The binder, a nanobody, covered one face of a helix and the edge of the neighbouring β-sheet on a BON domain-containing protein from Actinoplanes rishiriensis. All structures and binding effects described here were predicted by computation and are not experimental findings.

Target sequence: MTPFTSGSPGEPDRGFAASPTPADVDLAVHAAHCLVEALAGDTYEIAVQAQNGVVVLEGVVASDRARTFAHRVVWAVPAVRDVSNRLVVA

Starting nanobody: QVQLQESGGGLVQTGGSLRLSCKASGRQYDKTTAAWSRQAPGKQREFVASIPSRKHANYYSGSVKGRFTVSRDNAKETVYLQMNDLKPEDSAVYYCAAAPVLDDWVLLGKNLYWGRGTQVTVSS

A model of the two together, with the target as the first chain:
Amino acid sequence: MTPFTSGSPGEPDRGFAASPTPADVDLAVHAAHCLVEALAGDTYEIAVQAQNGVVVLEGVVASDRARTFAHRVVWAVPAVRDVSNRLVVA
Amino acid sequence: QVQLQESGGGLVQTGGSLRLSCKASGRQYDKTTAAWSRQAPGKQREFVASIPSRKHANYYSGSVKGRFTVSRDNAKETVYLQMNDLKPEDSAVYYCAAAPVLDDWVLLGKNLYWGRGTQVTVSS
């Protein structure tokens, strides 16, 4: 596993930790809006962040089908290197 | 709660230009990330461009890069999409969306807002 060279992962809970890179911010935004398109009509609460090309998904979805589909959708986003799917079915 | 309304669509000839606007209202607009997507008849909705809540690099799909420019005017609570050198394949309903950002997380779900869309038709 090779870290993405254009940035460092963000540490959102640390006051002096490195900020996310512009590439990671752009990736998180792009992945988030693709999820919005794909999950239209579903009930969910998802938070999206990217760290060195790895998209991190946290939150709650309504079904295992939605959890799996969200994973596939994010994998299809250009420049995604991996997906850390931490979604819970509720 | 943020409400979104797109405008600026219409009929234009190939090679022409249009500027779409996405007017938002509600609290914390300036803490949102925004994006444009489009949907042509019989096709899936596709990503066009995004602009983060802070001034970072804008992102564009390959099909529009170099021709479209996204921008925002926080005083007017408006996101713009300047579309130049339009082609028939750009014909679609264009939607804007906004999502809040908290500590570098983009928050989807109850806080996500969509516009109703504006039609762009490019004649050959």
């Amino acid at each position: 596993m090779t870290p993405f060279t254009s940035g460092s992962p963000g540490e959102p809970d640390r006051g002096f930790a490195a900020s996310p890179t512009p590439a990671d911010v752009d990736l998180a935004v792009h992945a988030a809006h693709c999820l919005v398109e794909a999950l239209a009509g579903d009930t969910y609460e998802i938070a999206v962040q990217a760290q060195n090309g790895v998209v991190v998904l946290e939150g709650v979805v309504a079904s295992d089908r939605a959890r799996t589909f969200a994973h596939r959708v994010v994998w299809a986003v250009p420049a995604v290197r991996d997906v850390s799917n931490r979604l819970v079915v509720a | 709660q943020v409400q979104l309304q797109e405008s600026g669509g219409g009929l234009v000839q190939t090679g022409g230009s249009l500027r779409l606007s996405c007017k938002a209202s509600g609290r914390q607009y300036d803490k949102t990330t925004a994006a444009w997507s489009r949907q042509a008849p019989g096709k899936q909705r596709e990503f066009v461009a995004s602009i983060p809540s802070r001034k970072h690099a804008n992102y564009y799909s390959g099909s529009v890069k170099g021709r479209f420019t996204v921008s925002r005017d926080n005083a007017k609570e408006t996101v713009y999409l300047q579309m130049n050198d339009l082609k028939p394949e750009d014909s679609a309903v264009y939607y804007c969306a906004a999502a809040p950002v908290l500590d570098d997380w983009v928050l989807l779900g109850k806080n996500l807002y969509w516009g109703r869309g504006t039609q762009v038709t490019v004649s050959s």

Numbering runs sequentially along each chain rather than by an antibody scheme. The nanobody's CDR1, CDR2 and framework lay against the helix, while CDR3 paired with the edge strand. Each design made replacements in the incumbent, the best nanobody so far, and was compared with it.

The first design, Ala57Lys in CDR2 with Gly109Arg in CDR3, was predicted to be the weaker binder. Ala57 had only grazed target Asp26, and Gly109 target Tyr44 and Glu45. Although both new side chains could pair with acids, the complex could not be placed reliably, leaving the cause unknown.

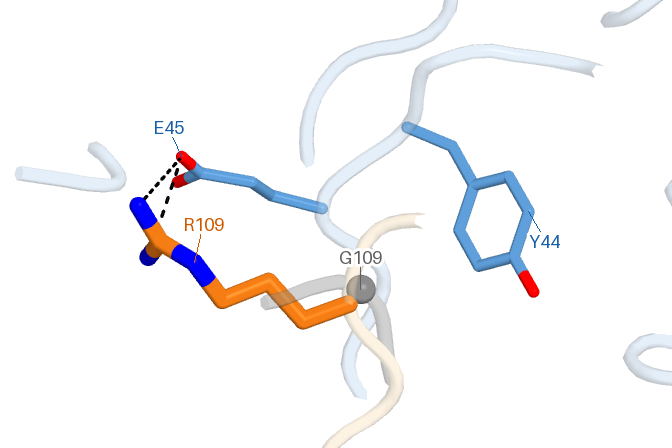
Gly109Arg near target Tyr44 and Glu45, with the old side chain gray, the new one orange and target residues blue, as in all close-ups. Here and below, any dashes link polar atoms that lie close in one sampled model; the text follows the consensus of the predictions, so the two can differ.

Val106Ala with Leu108Ile, both in CDR3, appeared to compromise modelled binding. Val106 had packed on target Val29 and Ala32, and Leu108 among target Ala32, Leu35, Val36, Tyr44, Ile46 and Val48. Their backbones had hydrogen-bonded to target Val48 and Ile46, respectively. No dependable pose emerged, and neither replacement could be blamed individually.

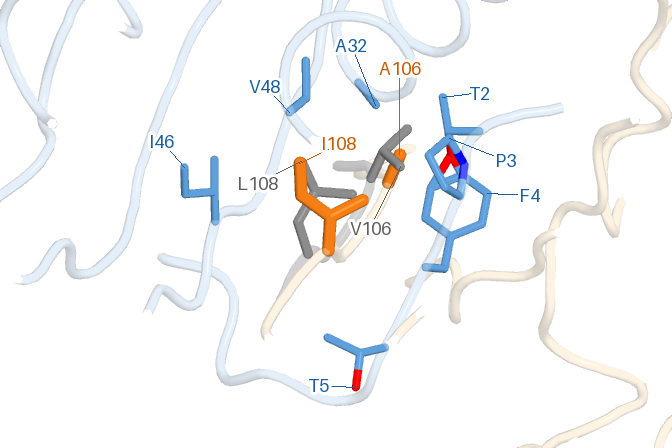
Leu108Ile and Val106Ala with target Ala32, Ile46, Val48 and Thr2 to Thr5.

With Ala97Val and Leu108Tyr in CDR3, predicted affinity worsened. Ala97 had just brushed target His33. The new arrangement was uncertain, but tyrosine may have been too bulky for the hydrophobic pocket that held Leu108.

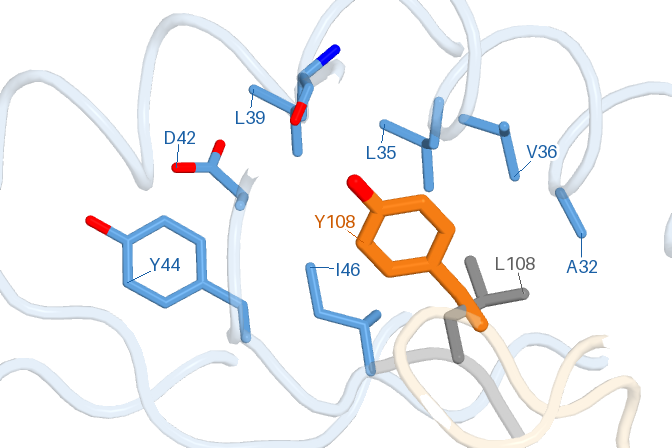
Leu108Tyr among target Ala32, Leu35, Val36, Tyr44 and Ile46.

For Asp104Lys in CDR3, predicted binding was about unchanged. Either side chain packed on target Pro20, suggesting that charge mattered little here. The pose shifted and binder Tyr59 reached target Asp26, but the replacement was not kept.

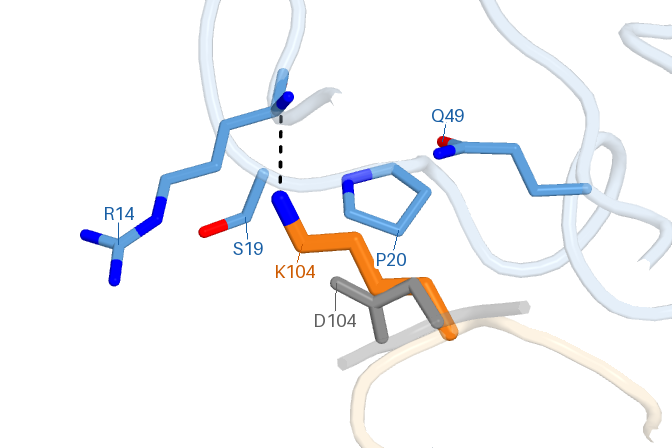
Asp104Lys near target Arg14, Ser19, Pro20 and Gln49.

Introducing Ser50Thr in CDR2 with Leu108Arg made the nanobody a looser predicted partner. Ser50 had scarcely met target Val29. The modelled complex was unreliable, though burying arginine's charge in Leu108's nonpolar pocket was a plausible cost.

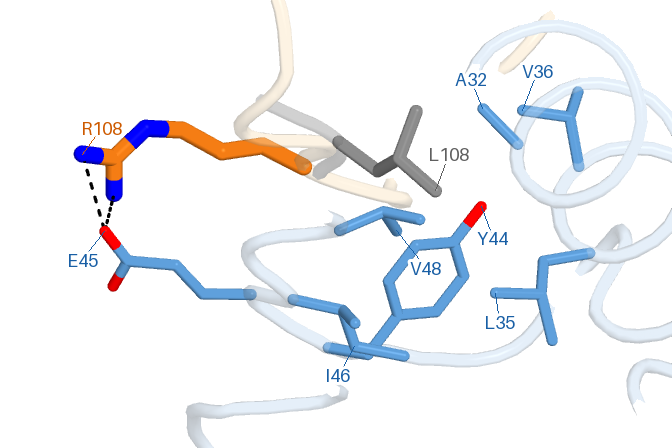
Leu108Arg among target Leu35, Val36, Tyr44, Glu45 and Ile46.

The design with Thr33Tyr in CDR1 and Leu107Thr in CDR3 looked like a worse binder in the predictions. Thr33 had rested on target Val29 and Leu107 on target Ala47. Crowding at the helix or lost hydrophobic cover on the strand could have been responsible, but there was no trustworthy pose to tell which.

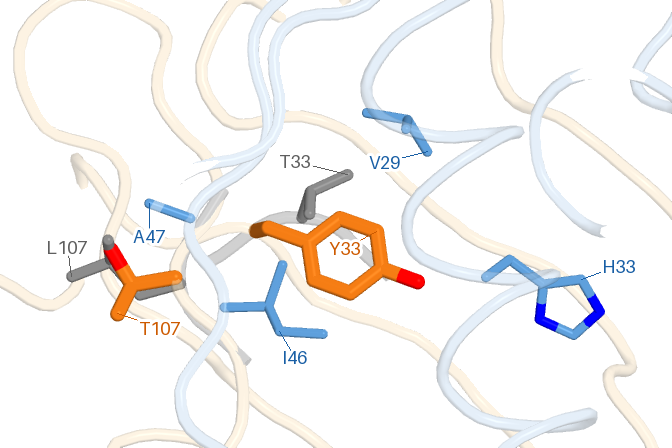
Thr33Tyr and Leu107Thr with target Val29, His33, Ile46 and Ala47.

Leu108Phe, built alone into the incumbent, was computed to be the weaker binder. Leucine's fit between the target's helix and strand gave way to an unresolved complex. Since phenylalanine is also hydrophobic, the pocket probably selected for size and shape.

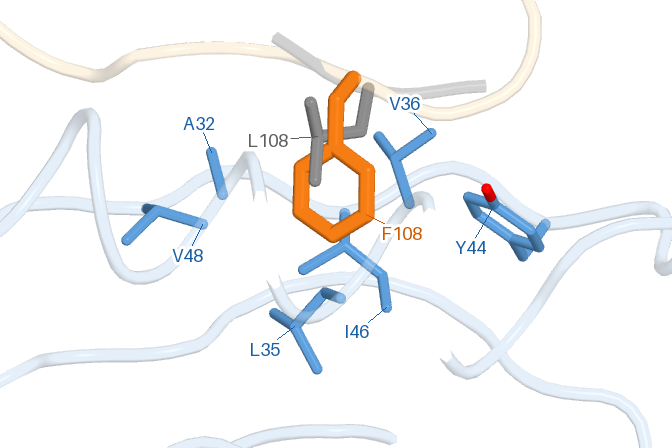
Leu108Phe among target Ala32, Leu35, Val36, Tyr44, Ile46 and Val48.

Ala34Val in CDR1 appeared neutral for predicted binding. Both residues made only glancing contact with target His33. Binder Phe47 gained packing and a backbone hydrogen bond with target Glu37, to no evident benefit, and the starting nanobody remained the incumbent.

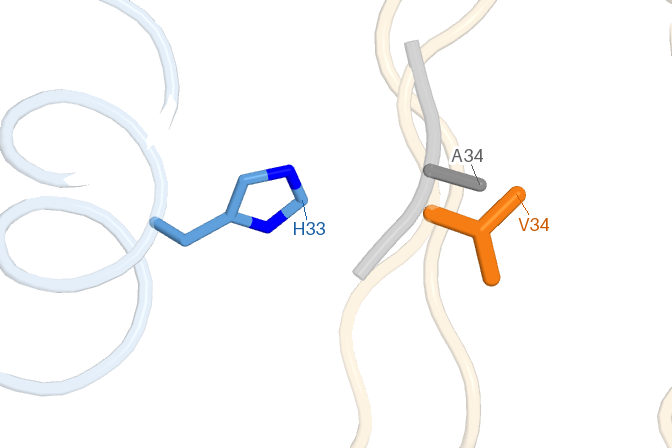
Ala34Val beside target His33.

With Pro52Leu in CDR2, predicted affinity improved. Proline had packed on target Val25, whereas leucine also reached Val29, one helical turn along. The longer side chain presumably covered more of this hydrophobic stripe, and the design became the incumbent.

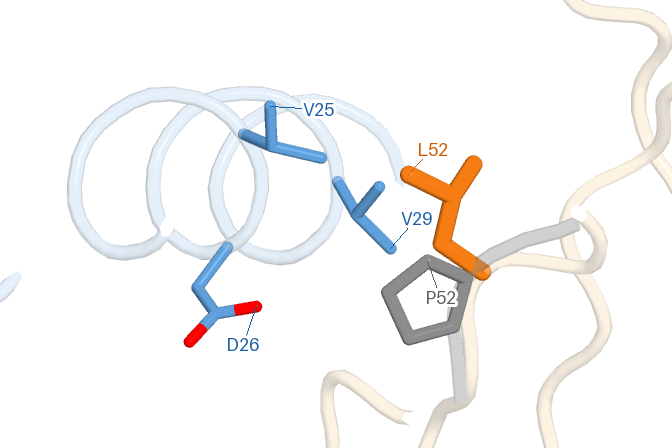
Pro52Leu with target Val25, Asp26 and Val29.

For Ala57Arg with Leu108Ile, the prediction was much stronger binding. Unlike alanine, Arg57 packed on target Asp26 and formed a backbone hydrogen bond with it. Its neighbour His56 gained a hydrogen bond to Asp26 and packing on target Pro22 and Val25. Ile108 kept the strand pairing and packed on target Ile46, which leucine had not done in the Pro52Leu design. Both replacements were carried forward, their shares of the gain unresolved.

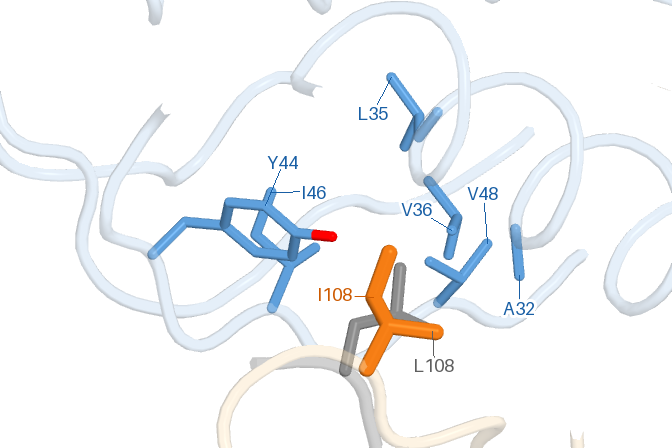
Leu108Ile among target Ala32, Leu35, Val36, Tyr44, Ile46 and Val48.

Adding His56Asp in CDR2 with Val106Ala made a far looser predicted partner. Histidine had engaged target Pro22, Val25 and Asp26, but aspartate held no stable contact, perhaps repelled by Asp26. Ala106 kept its backbone bond while losing the packing on target Ala28, Val29 and Ala32. Binder Arg57 also let go of Asp26, and Lys110 lost its backbone bond to target Glu45. Either replacement could have caused the drop.

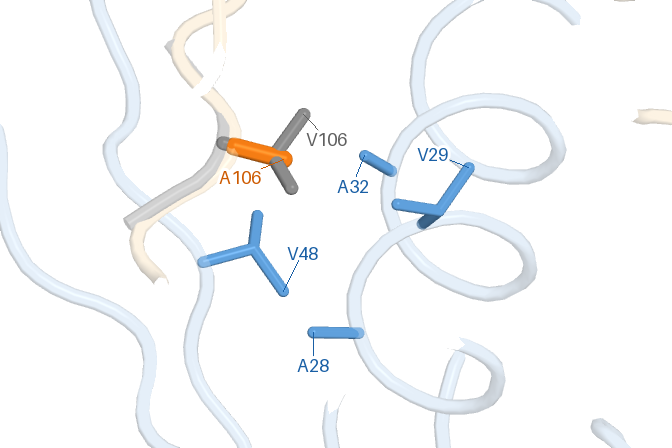
Val106Ala with target Ala28, Val29, Ala32 and Val48.

The reversion Ile108Leu looked like a much worse binder in the model. Leucine kept the backbone bond but lacked isoleucine's contact with target Tyr44. Elsewhere, binder Ser37 lost its hydrogen bond to target Glu37, Leu52 left target Val29, and His56 left target Pro22. In this background, isoleucine seemingly helped seat the whole interface.

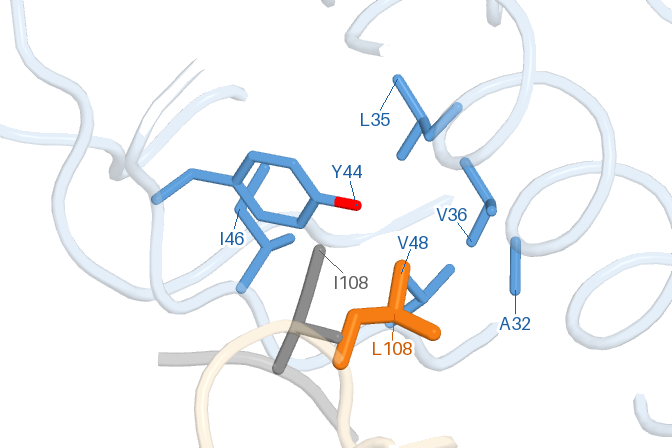
Ile108Leu among target Ala32, Leu35, Val36, Tyr44, Ile46 and Val48.

Ile108Leu together with Leu112Tyr in CDR3 was predicted to be the stronger binder. Leu112 had touched only target Val36, while tyrosine also packed on target His33 and hydrogen-bonded to it. Leu108 kept isoleucine's contacts and added target Val48. Binder Ser50 reached His33, although Leu52 lost target Val29. Because the reversion alone had fared badly, the gain pointed to Tyr112, whose ring and hydroxyl suit a histidine partner. This design became the incumbent.

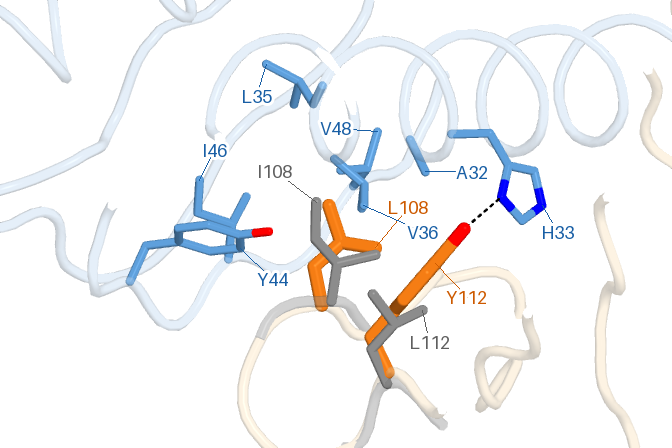
Ile108Leu and Leu112Tyr with target Ala32, His33, Leu35, Val36, Tyr44, Ile46 and Val48.

Gly109Tyr with Lys110Trp in CDR3 appeared to compromise predicted binding severely. Gly109 had skimmed target Tyr44 and Glu45, while Lys110 had packed on Glu45 and formed a backbone hydrogen bond with it. No convincing pose was found, possibly because the rings crowded the loop or a favourable charge was gone.

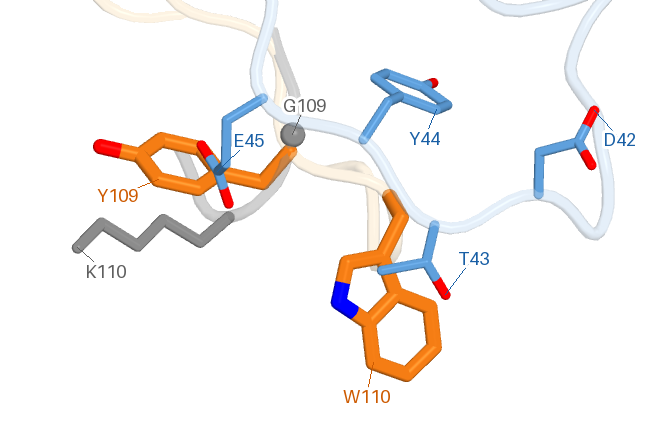
Lys110Trp and Gly109Tyr laid onto the earlier design's pose, beside target Asp42, Thr43, Tyr44 and Glu45.

With Trp105Ile and Lys110Gly in CDR3, predicted affinity worsened sharply. Trp105 had spread across the target's sheet at Ala47, Val48, Gln49, Val56 and Glu58. The new pose was doubtful, but isoleucine could hardly cover that area, and glycine left no side chain for target Glu45.

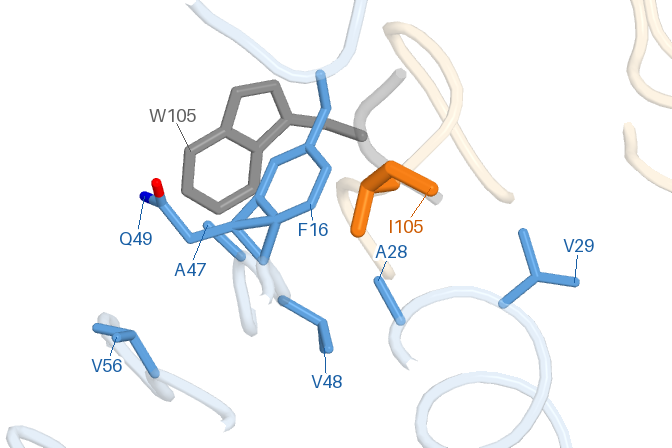
Trp105Ile with target Val29, Ala47, Val48, Gln49 and Val56.

For Lys110Asn alone, predicted binding was greatly weakened. Asparagine hydrogen-bonded to target Glu45 but lost lysine's packing and backbone bond, and binder Asp104 slipped off target Val25. Lysine's length and positive charge probably suited this acidic spot better than a short, neutral amide.

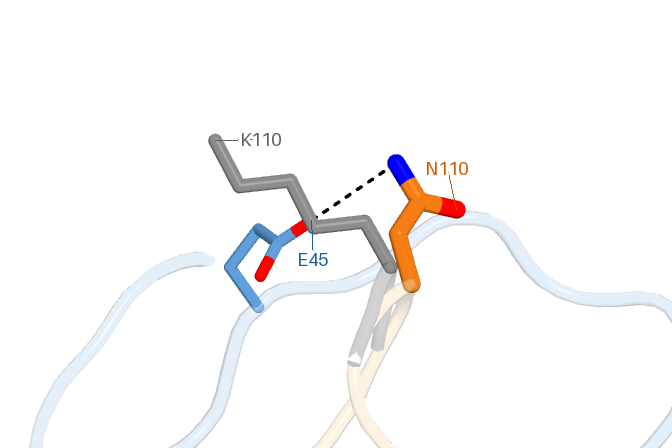
Lys110Asn beside target Glu45.

Introducing Tyr59Leu in CDR2 gave a far looser predicted partner. Tyrosine had packed on target Asp26 and His30, whereas leucine lay on Val29 and His30. Binder Arg57 gained a salt bridge to Asp26 and contact with target Pro22, but His56 lost Pro22 and Val25, and Ser50 lost target His33. The tyrosine may have held CDR2 in position along the helix.

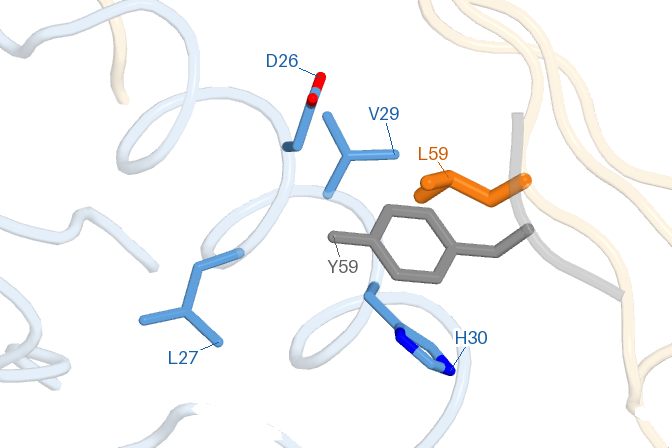
Tyr59Leu with target Asp26, Leu27, Val29 and His30.

The design with Tyr59Phe and Gly109Thr looked like a much worse binder computationally, and its placement was uncertain. Phenylalanine removed the hydroxyl from the ring that had met target Asp26 and His30, while threonine may have restricted the loop beside target Tyr44 and Glu45. The two effects could not be separated.

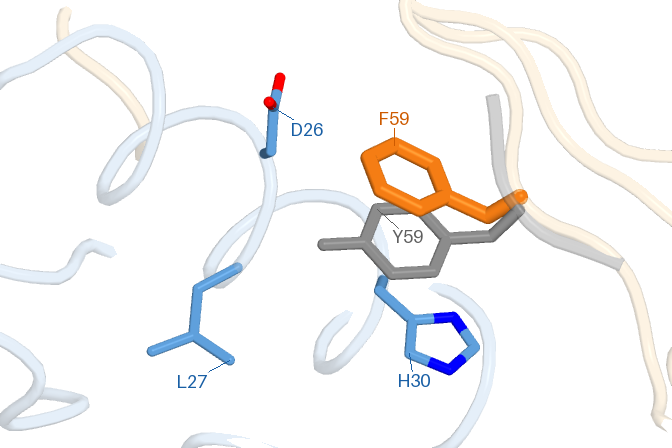
Tyr59Phe laid onto the earlier design's pose, beside target Asp26, Leu27 and His30.

The best design overall carried Pro52Leu, Ala57Arg and Leu112Tyr, with position 108 back at leucine. It was predicted to bind far better than the starting nanobody, with a confidently modelled interface.

Final nanobody: QVQLQESGGGLVQTGGSLRLSCKASGRQYDKTTAAWSRQAPGKQREFVASILSRKHRNYYSGSVKGRFTVSRDNAKETVYLQMNDLKPEDSAVYYCAAAPVLDDWVLLGKNYYWGRGTQVTVSS

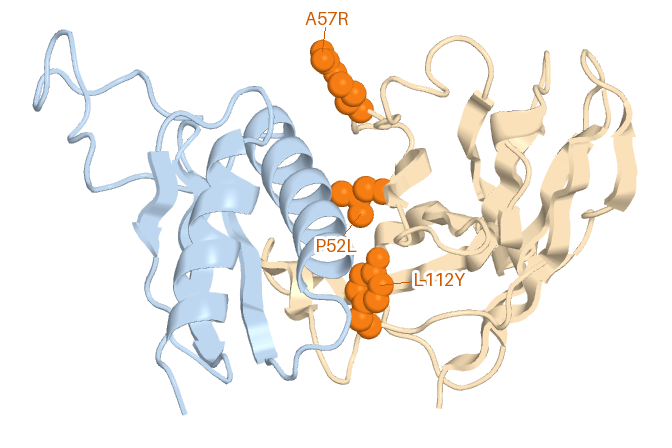
The whole final complex, with the target pale blue, the binder pale orange and side chains that differ from the start as orange spheres.

The predictions favoured a CDR3 paired through its backbone with target Ile46 and Val48, with a branched aliphatic residue at binder position 108 filling the pocket between helix and strand. Whether leucine or isoleucine did better depended on the background. Phenylalanine fared worse there, as did designs containing tyrosine or arginine. Lys110 was preferred against target Glu45. Trp105, Val106, Leu107 and Gly109 looked worth keeping, although each was changed only alongside another residue.

Along the helix, the predictions favoured tyrosine at binder position 112 against target His33 and Val36, and His56, Arg57 and Tyr59 around target Asp26. An acid at 56 or a leucine at 59 looked best avoided. Leu52 helped when introduced, though its contacts did not persist in the final model. Framework Ser37 and Arg45 offered polar and positive partners to target Glu37 but were never varied, while binder positions 34 and 104 tolerated their replacements without predicted gain.